# Substitutions at a Minibinder Interface with a Peptidase_C39-like Protein

The target is a Peptidase_C39 like family protein from unclassified Lachnospiraceae.

Target sequence: MGKEIKYNLRGGLVTAPILYLKNVKKSEETSLELKSRRDVESVGKALCQHFDNHSNCTLIGVFNLLSFYRDAKGFSNIPADSQELYKAIREVGDRYGYNFEREKGVPVYNNRRFLKAVLKTFGYPNVKVSAEYVVPMRKALKLLDKGTPFLLSLAYGVYFNHTVTVYGYETYRDKKNGRNYTFLLINDEWASEPRYIPWINMDRFKLICVTRIKG

Starting minibinder sequence: SKLKLTEDEIKKITDLVAKEAKKSLKKELGIDISSKKLKAGAKKFILKFADDDDDDIKFLKQLINDPEALSVGVSFFKEHFEVKNGLPLSNN

In silico complex, binder last:
């Protein structure tokens, strides 16, 4: 399967922002310029298939977010061993709605309490967690500009009922029409390659919840 | 949290969420749950949600006048209600 071309043409997974703009927005490639880019390094790259591979997207999102805080923000209590870290996250997840037998992930309305409970098990009971709903693009970009990755829960499109880790963005300008096109850079927990969410048409992509560590 | 919901806001949000959940559960699952049971469940869910963080309270206040926020809130309540009452899960 020609993954990048097929995904972009079908309006599903976005693997190449320029190809998306060319094929979906009908932009001329020569008119597109990269205006800005942010890439928060050290965010984890774990995939659902590395562990239970069974409705575990929020567990893996937390795994990848906590890997960043362990490696880049001095949260040294967070285990470096992947199996130890996942097991601890899963045990908390079982108390916050994860159910392997019923193929049920941690529900989005538990994201804040879930992440806070995981932090507590690693000895961080006073670390604050926020969950914000129906989030405007400028706020999400502000977090990324400050080097703050976050969990993003989505309700529409290819990522229906899915939670991903956002660790960057790219903004392109089409010089011919003067429009800016912003793509969130994500770990979608399905593939090791970068994936993107176009944030140009907010009525197509409803941002249910942005969940993050505040300090 | 420093933010709070008034009794009027709690009632308005509860009524809105229960009304929309009733419609959605009937349409999606063919289940006609009484308004009284849905209002009681919605109130409990909203109060638990509101006791948590200022951002949660801001979201709940949005449900009154923002159809997109209401749709998200109804989806959250439906999922909670379905799990708590052993109903088939709708993956909306």
């Amino acid at each position: 399967m020609g993954k990048e071309i097929k995904y972009n043409l079908r309006g599903g997974l976005v693997t190449a922002p320029i190809l998306y703009l060319k094929n979906v927005k009908k932009s001329e490639e020569t008119s597109l310029e990269l205006k800005s880019r942010r890439d928060v390094e050290s965010v984890g790259k774990a995939l659902c298939q590395h562990f239970d591979n069974h409705s575990n997207c929020t567990l893996i999102g937390v795994f990848n977010l906590l890997s960043f805080y362990r490696d880049a923000k001095g949260f040294s209590n967070i285990p470096a061993d992947s199996q130890e870290l996942y097991k601890a996250i899963r045990e908390v997840g079982d108390r916050y709605g994860y159910n392997f037998e019923r193929e049920k992930g941690v529900p989005v309305y538990n994201n804040r309490r879930f992440l806070k409970a995981v932090l507590k098990t690693f000895g961080y009971p006073n670390v604050k967690v926020s969950a914000e709903y129906v989030v405007p693009m400028r706020k999400a970009l502000k977090l990324l500009d400050k080097g703050t990755p976050f969990l993003l829960s989505l309700a529409y499109g290819v990522y229906f009922n899915h939670t991903v880790t956002v660790y960057g963005y790219e903004t392109y300008r089409d010089k011919k029409n003067g429009r800016n096109y912003t793509f969130l850079l994500i770990n979608d927990e399905w593939a090791s390659e970068p994936r993107y969410i176009p944030w140009i048409n907010m009525d197509r992509f409803k941002l249910i919840c942005v969940t993050r560590i505040k300090g | 949290s420093k933010l709070k919901l008034t009794e009027d806001e709690i009632k308005k949000i509860t009524d809105l969420v229960a009304k929309e959940a009733k419609k959605s559960l009937k349409k999606e699952l063919g289940i006609d749950i009484s308004s009284k049971k849905l209002k009681a469940g919605a109130k409990k869910f909203i109060l638990k949600f509101a006791d948590d963080d200022d951002d949660d309270i801001k979201f709940l206040k949005q449900l009154i006048n923002d159809p997109e926020a209401l749709s998200v809130g109804v989806s959250f309540f439906k999922e909670h209600f379905e799990v708590k009452n052993g109903l088939p899960l709708s993956n909306n």

The rankings here rest on computed predictions of the interface, not on measured affinities, and the structures are predicted too.

## Trial 1: Asp52→Trp

The first substitution is Asp52→Trp, in the binder's loop between helices 2 and 3. It ranks far worse than the working design, which stays as it was. Asp52 forms salt bridges with the target's Arg112 and Arg113. Trp52 gives these up and lies against the target's Tyr109 instead. Elsewhere, the binder's Lys48, Phe49 and Leu89 lose contacts with Arg113, Tyr133 and Lys104 of the target. The likely reason is charge: a bulky, neutral ring cannot replace an acid facing two arginines.

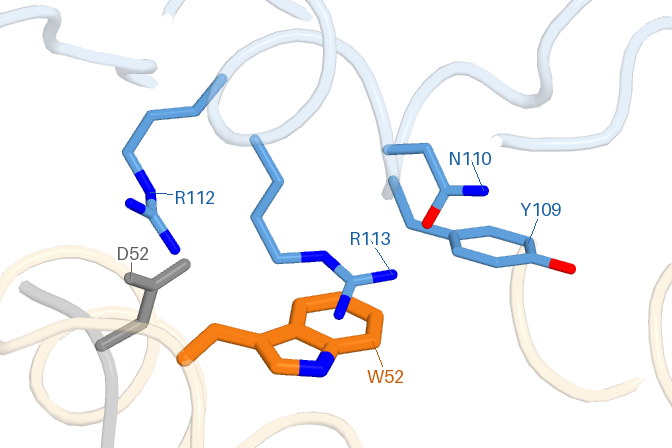
Asp52→Trp in close-up, with the old side chain gray, the new one orange, and the target's Tyr109, Asn110, Arg112 and Arg113 blue. In every panel, a dashed line is a polar contact in that particular model; a bond that most other predictions lack is treated as absent in the text.

## Trial 2: Phe49→Glu

Phe49→Glu, on helix 2 of the binder, ranks far worse, and the working design is unchanged. Phe49 rests on the target's Tyr133, ring near ring. With Glu49 the prediction no longer settles on a dependable placement, so no new contacts can be read. A charged side chain probably suits this aromatic surface poorly.

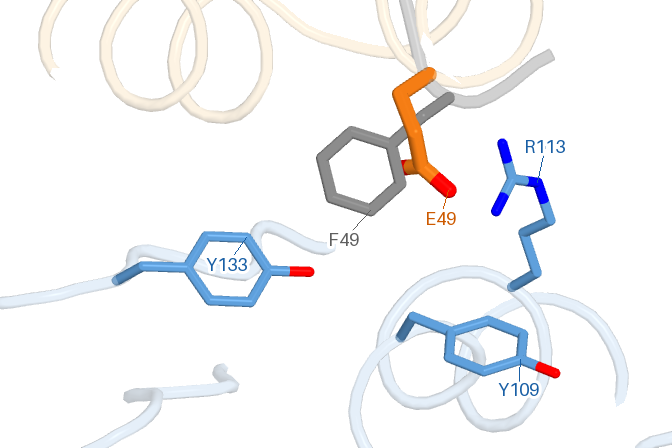
Phe49→Glu in close-up, with the target's Tyr109, Arg113 and Tyr133.

## Trial 3: Glu79→Val

On helix 4 the substitution is Glu79→Val. The result ranks far worse and is not carried forward. Glu79 does two jobs: it pairs its charge with the target's Lys104, and it lies along Pro107 and Tyr109. The variant has no trustworthy predicted placement, so what Val79 touches is unknown. Valine is shorter and uncharged, which plausibly costs both the salt bridge and some of the reach.

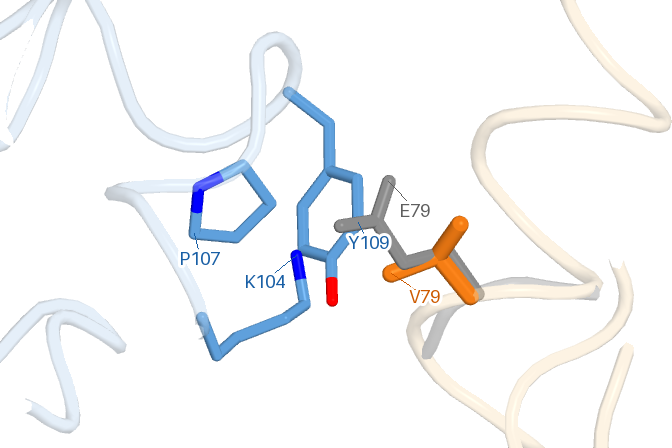
Glu79→Val in close-up, the variant laid onto the earlier design's pose, with the target's Lys104, Pro107 and Tyr109.

## Trial 4: Phe76→Ser

Phe76→Ser, also on helix 4, ranks far worse, so Phe76 stays. This phenylalanine sits among the target's Val108, Tyr109, Tyr133 and Ile208, a largely hydrophobic group. Once serine is there, the predicted complex is too uncertain to interpret. A small polar side chain would be expected to leave much of that greasy surface uncovered.

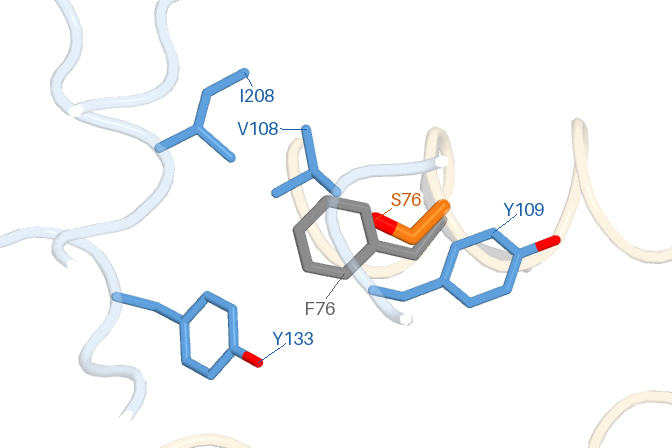
Phe76→Ser in close-up, the variant laid onto the earlier design's pose, with the target's Val108, Tyr109, Tyr133 and Ile208.

## Trial 5: Phe45→Arg with Asp53→Glu

Two substitutions arrive together: Phe45→Arg on helix 2 and Asp53→Glu in the loop that follows it. The pair ranks far worse, and neither change is kept. Phe45 lies against the target's Tyr109, and Asp53 against its Arg112. No reliable placement is predicted for the variant. Replacing an aromatic ring with a charged chain may well be harmful, but this trial cannot divide the blame between the two changes.

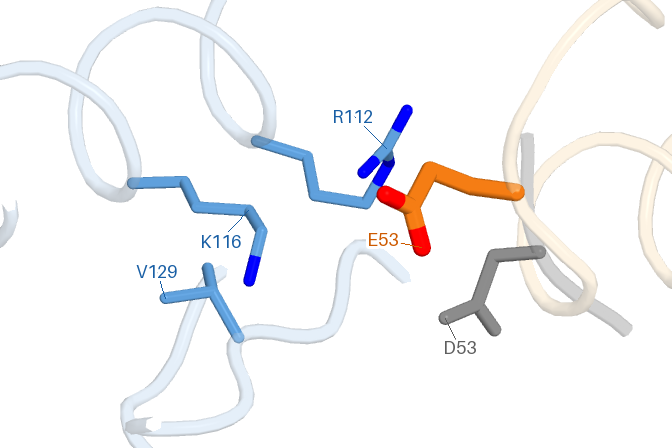
Asp53→Glu in close-up, with the target's Arg112, Lys116 and Val129.

## Trial 6: Phe49→Tyr

Helix 2 is revisited with Phe49→Tyr, a far gentler change than Phe49→Glu. It ranks worse, and Phe49 remains in the working design. The new ring lies against the target's Arg113 rather than Tyr133, where Phe49 rests. Tyrosine is still aromatic, so the added polar hydroxyl is the likely source of the trouble.

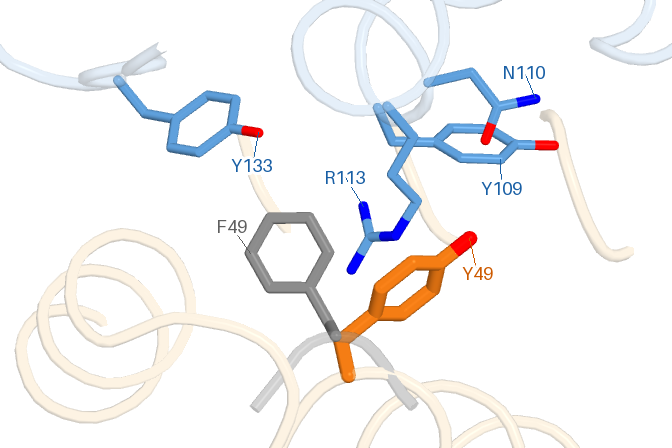
Phe49→Tyr in close-up, with the target's Tyr109, Asn110, Arg113 and Tyr133.

## Trial 7: Glu79→Leu

Glu79→Leu puts a longer hydrophobic side chain than valine at this helix 4 position. It ranks worse, and Glu79 is retained. Leu79 still covers the target's Tyr109 but loses Lys104, salt bridge included, along with Pro107. The hydrogen bond from the binder's Lys48 backbone to Arg113 also disappears. Leucine can supply a hydrophobic surface but no negative charge for the lysine, which probably explains at least part of the loss.

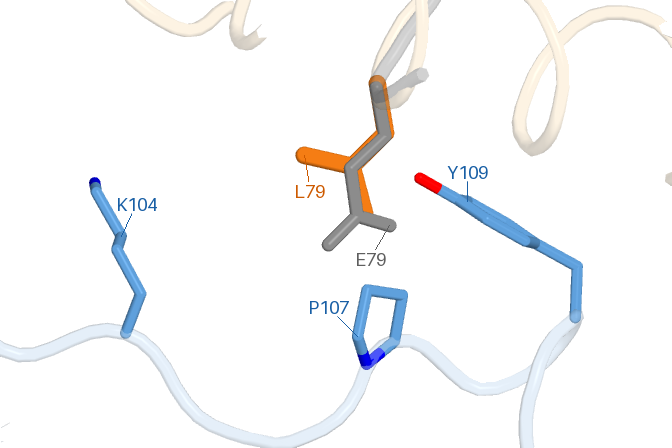
Glu79→Leu in close-up, with the target's Lys104, Pro107 and Tyr109.

## Trial 8: Asp53→Asn

The substitution is Asp53→Asn, in the loop between helices 2 and 3. It ranks better, and Asn53 joins the working design. The contacts do not explain why: Asn53 lies against the target's Arg112 just as Asp53 did, while the neighboring Asp52 loses its contacts with Arg112 and Arg113. One tentative reading is that this stretch of the binder, a run of consecutive aspartates, benefits from having one fewer negative charge crowded into it.

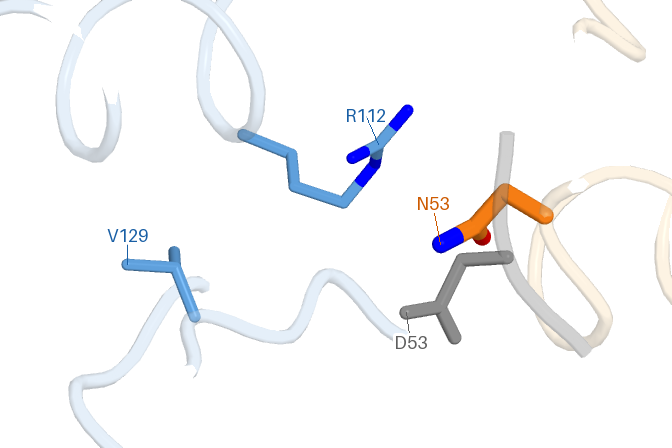
Asp53→Asn in close-up, with the target's Arg112 and Val129.

## Trial 9: Phe45→Glu

Phe45→Glu changes helix 2 alone, without a partner. It ranks far worse, and Phe45 stays. The phenylalanine's contact is with the target's Tyr109, and the variant again lacks a dependable predicted placement. Here the outcome belongs to position 45 by itself. Swapping a hydrophobic ring for an acid presumably forfeits the aromatic contact.

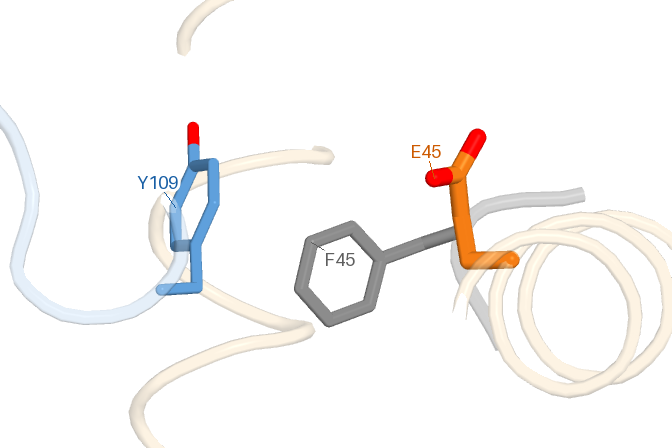
Phe45→Glu in close-up, with the target's Tyr109.

## Trial 10: Glu7→Asp

Glu7→Asp, on helix 1, ranks about the same as the working design, which keeps Glu7. Neither side chain makes a lasting contact with the target. The substitution also preserves the negative charge and shortens the chain only a little, so a negligible effect is unsurprising.

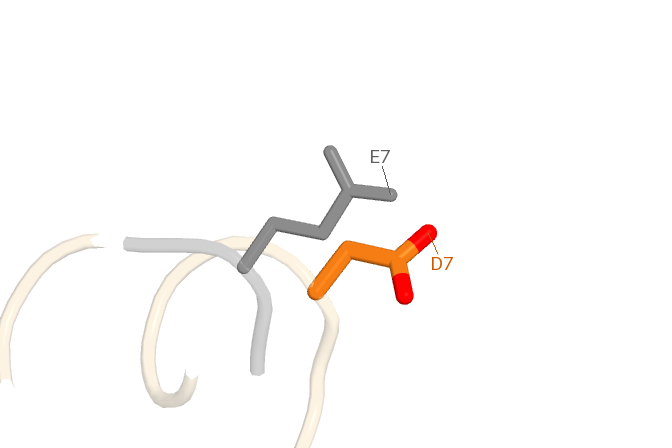
Glu7→Asp in close-up, with no target residue close enough to be drawn.

## Trial 11: Ala50→Gly with Glu82→Gln

This trial combines Ala50→Gly, near the end of helix 2, with Glu82→Gln on helix 4. Together they rank better, and both enter the working design beside Asn53. Ala50 only grazes the target's Arg113, Gly50 has no steady contact, and position 82 has none before or after. The visible gain is nearby: the binder's Asp52 regains its salt bridges with Arg112 and Arg113. Glycine's flexibility might help the adjoining loop adjust, but the two changes are never separated, so neither earns the credit.

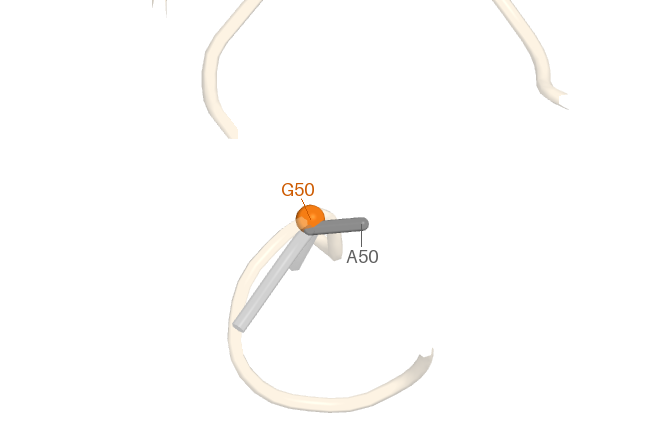
Ala50→Gly in close-up, with no target residue close enough to be drawn.

## Trial 12: Asn53→Asp

Asn53→Asp restores the original loop residue within the newer working design. It ranks worse, so Asn53 stays. Asp53 keeps the contact with the target's Arg112, and Asp52 even gains contacts, packing against Arg112 and forming a salt bridge with Lys116. Contacts alone therefore do not account for the drop. Crowded negative charge remains a possible reason, consistent with the earlier Asp53→Asn result.

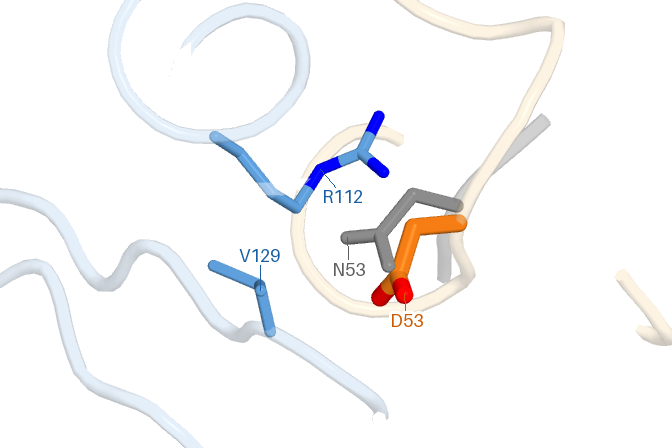
Asn53→Asp in close-up, with the target's Arg112 and Val129.

## Trial 13: Asp56→Ser

At the start of helix 3, the substitution is Asp56→Ser. It ranks far worse, and Asp56 is kept. The aspartate forms salt bridges with the target's Arg112 and Arg113 and a hydrogen bond with Tyr133; Ser56 makes only slight contact with Tyr133. The whole predicted placement shifts. Asp51 loses its salt bridge with Arg113, and Phe49 loses a backbone hydrogen bond to the same residue, while Asp52 gains packing there. Losing the negative charge opposite two arginines is the probable cause.

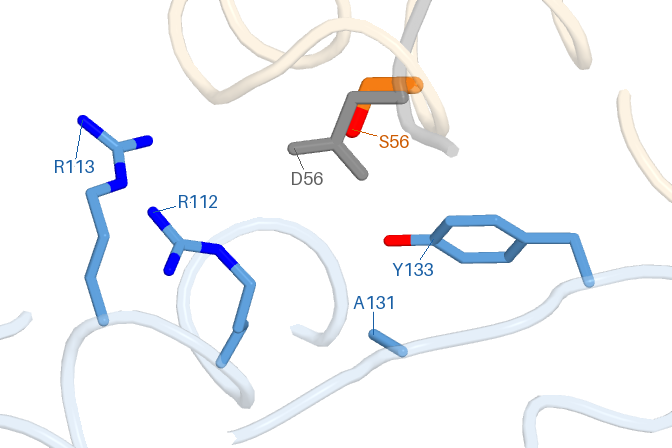
Asp56→Ser in close-up, with the target's Arg112, Arg113, Ala131 and Tyr133.

## Trial 14: Gln62→Arg

Gln62→Arg falls farther along helix 3. It ranks better, and Arg62 is carried forward. Gln62 has no steady contact with the target, whereas the side chain of Arg62 forms a hydrogen bond to the backbone of Tyr133. The binder's Val72 also gains a contact with Val134. Arginine's greater length probably lets it reach a part of the target that glutamine leaves untouched.

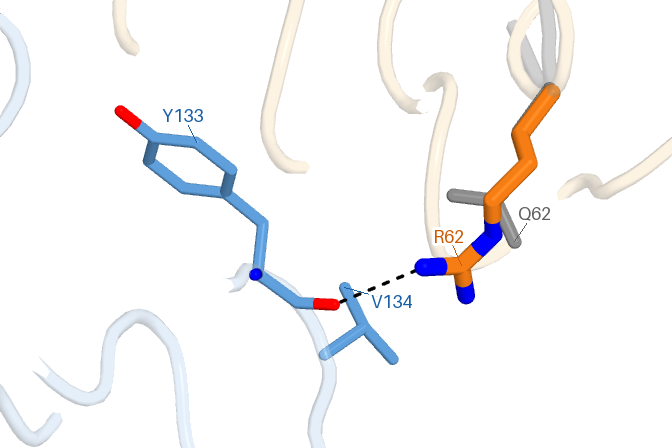
Gln62→Arg in close-up, with the target's Tyr133 and Val134.

## Trial 15: Asp52→Ala with Glu79→Arg

Asp52→Ala in the loop is paired with Glu79→Arg on helix 4. The combination ranks far worse, and neither change is kept. Ala52 loses the salt bridges and merely brushes the target's Arg112 and Arg113. Arg79 still covers Pro107 and Tyr109, and its side chain gains a hydrogen bond to the backbone of Gly105, but contact with Lys104 is gone. Both changes remove an acid that faces positive charge, a likely shared weakness, though their separate costs are unknown.

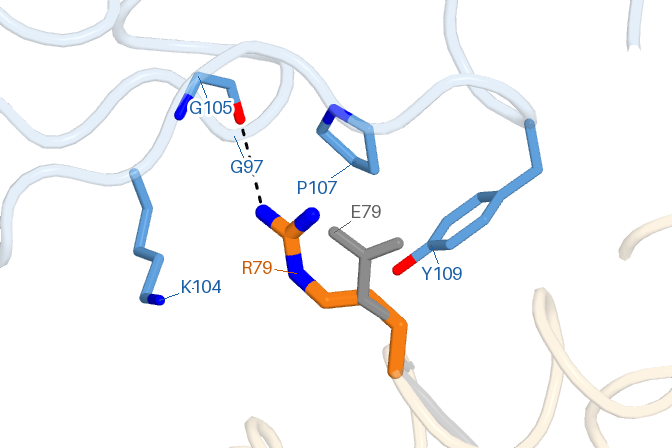
Glu79→Arg in close-up, with the target's Gly97, Lys104, Gly105, Pro107 and Tyr109.

## Trial 16: Phe45→Asp with Phe59→Tyr

Here Phe45→Asp on helix 2 accompanies Phe59→Tyr on helix 3. The pair ranks far worse, leaving both phenylalanines in place. Phe45 contacts the target's Tyr109, and Phe59 its Tyr133; the variant's own placement is too uncertain to read. An acid at position 45 already ranks far worse alone, as Phe45→Glu shows, so Asp45 is a plausible main cause. What Tyr59 contributes stays open.

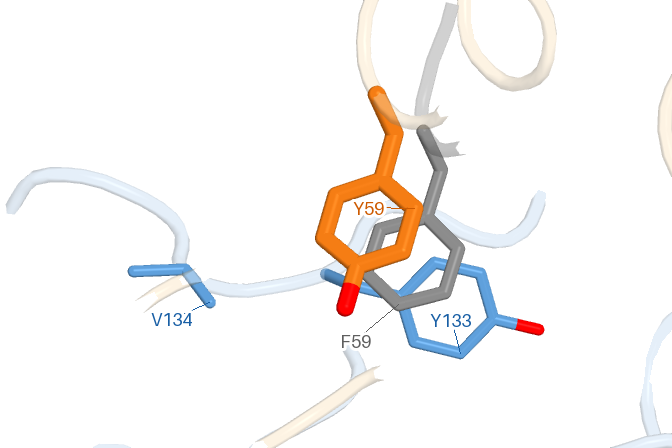
Phe59→Tyr in close-up, with the target's Tyr133 and Val134.

## Trial 17: Asp52→Ser

Asp52→Ser tests the loop position on its own with a small polar side chain. It ranks worse, and Asp52 stays. Ser52 keeps a hydrogen bond with the target's Arg112, but both salt bridges, to Arg112 and Arg113, are lost. Polarity without negative charge seems to be only a partial substitute.

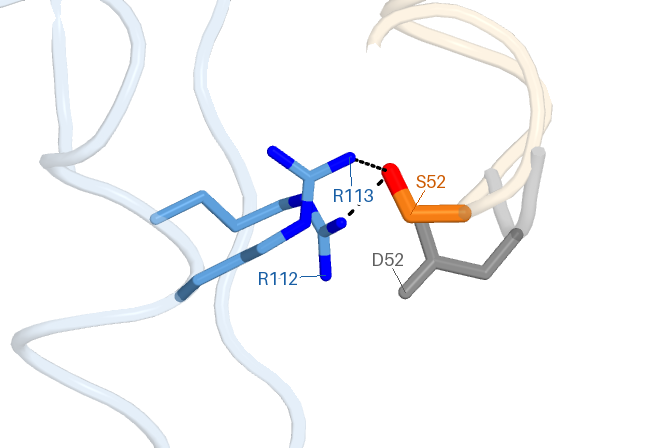
Asp52→Ser in close-up, with the target's Arg112 and Arg113.

## Trial 18: Arg62→Glu

Arg62→Glu reverses the charge on helix 3. It ranks worse, so Arg62 remains. Glu62 has no steady contact with the target: the hydrogen bond to the backbone of Tyr133 goes, as does Val72's contact with Val134. Glutamate is shorter than arginine and oppositely charged, and either difference could explain the loss.

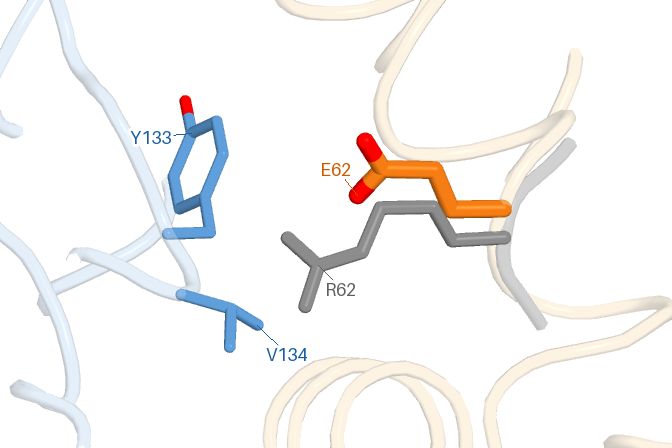
Arg62→Glu in close-up, with the target's Tyr133 and Val134.

## The final design

The best design overall is the one reached with Gln62→Arg. It carries Asp53→Asn, Ala50→Gly, Glu82→Gln and Gln62→Arg, and it ranks far better than the starting design.

Final minibinder sequence: SKLKLTEDEIKKITDLVAKEAKKSLKKELGIDISSKKLKAGAKKFILKFGDDNDDDIKFLKRLINDPEALSVGVSFFKEHFQVKNGLPLSNN

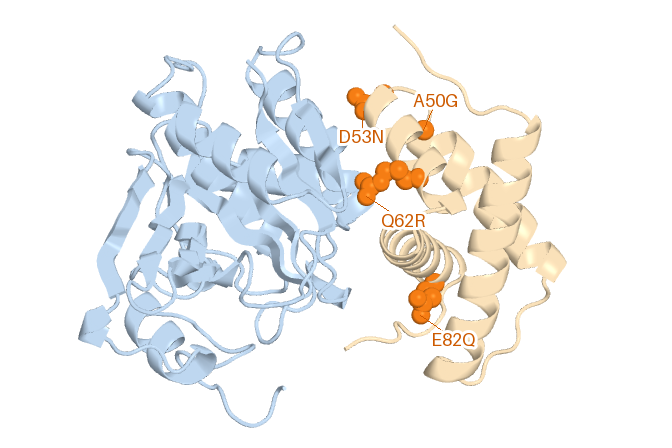
The whole final complex, with the target pale blue, the binder pale orange, and the side chains that differ from the start shown as orange spheres.

## What this target wants from a binder

The predictions favor a hydrophobic, largely aromatic core flanked by well-placed charges. Phe45, Phe49 and Phe76 cover a target surface built around Tyr109 and Tyr133, with Val108 and Ile208 beside Phe76. Polar or charged replacements there are best avoided, and at position 49 even tyrosine ranks worse. Phe59 also rests on Tyr133, but its only substitution came with another, so its own importance is unproven.

Around that core, acids should face the target's basic residues. Asp52 and Asp56 answer Arg112 and Arg113, and neutral replacements tried alone at either position rank worse or far worse. Glu79 pairs with Lys104 while covering Pro107 and Tyr109; valine and leucine both fall short, and arginine fails in a combination that leaves its own share unclear.

More negative charge is not always better, however. At position 53 asparagine is favored over aspartate, for reasons the contacts do not settle. At position 62 a long, positively charged arginine that reaches the backbone of Tyr133 is favored over glutamine and glutamate. Gly50 and Gln82 are supported only as a pair, and the one conservative change tried at position 7, away from the interface, makes little difference.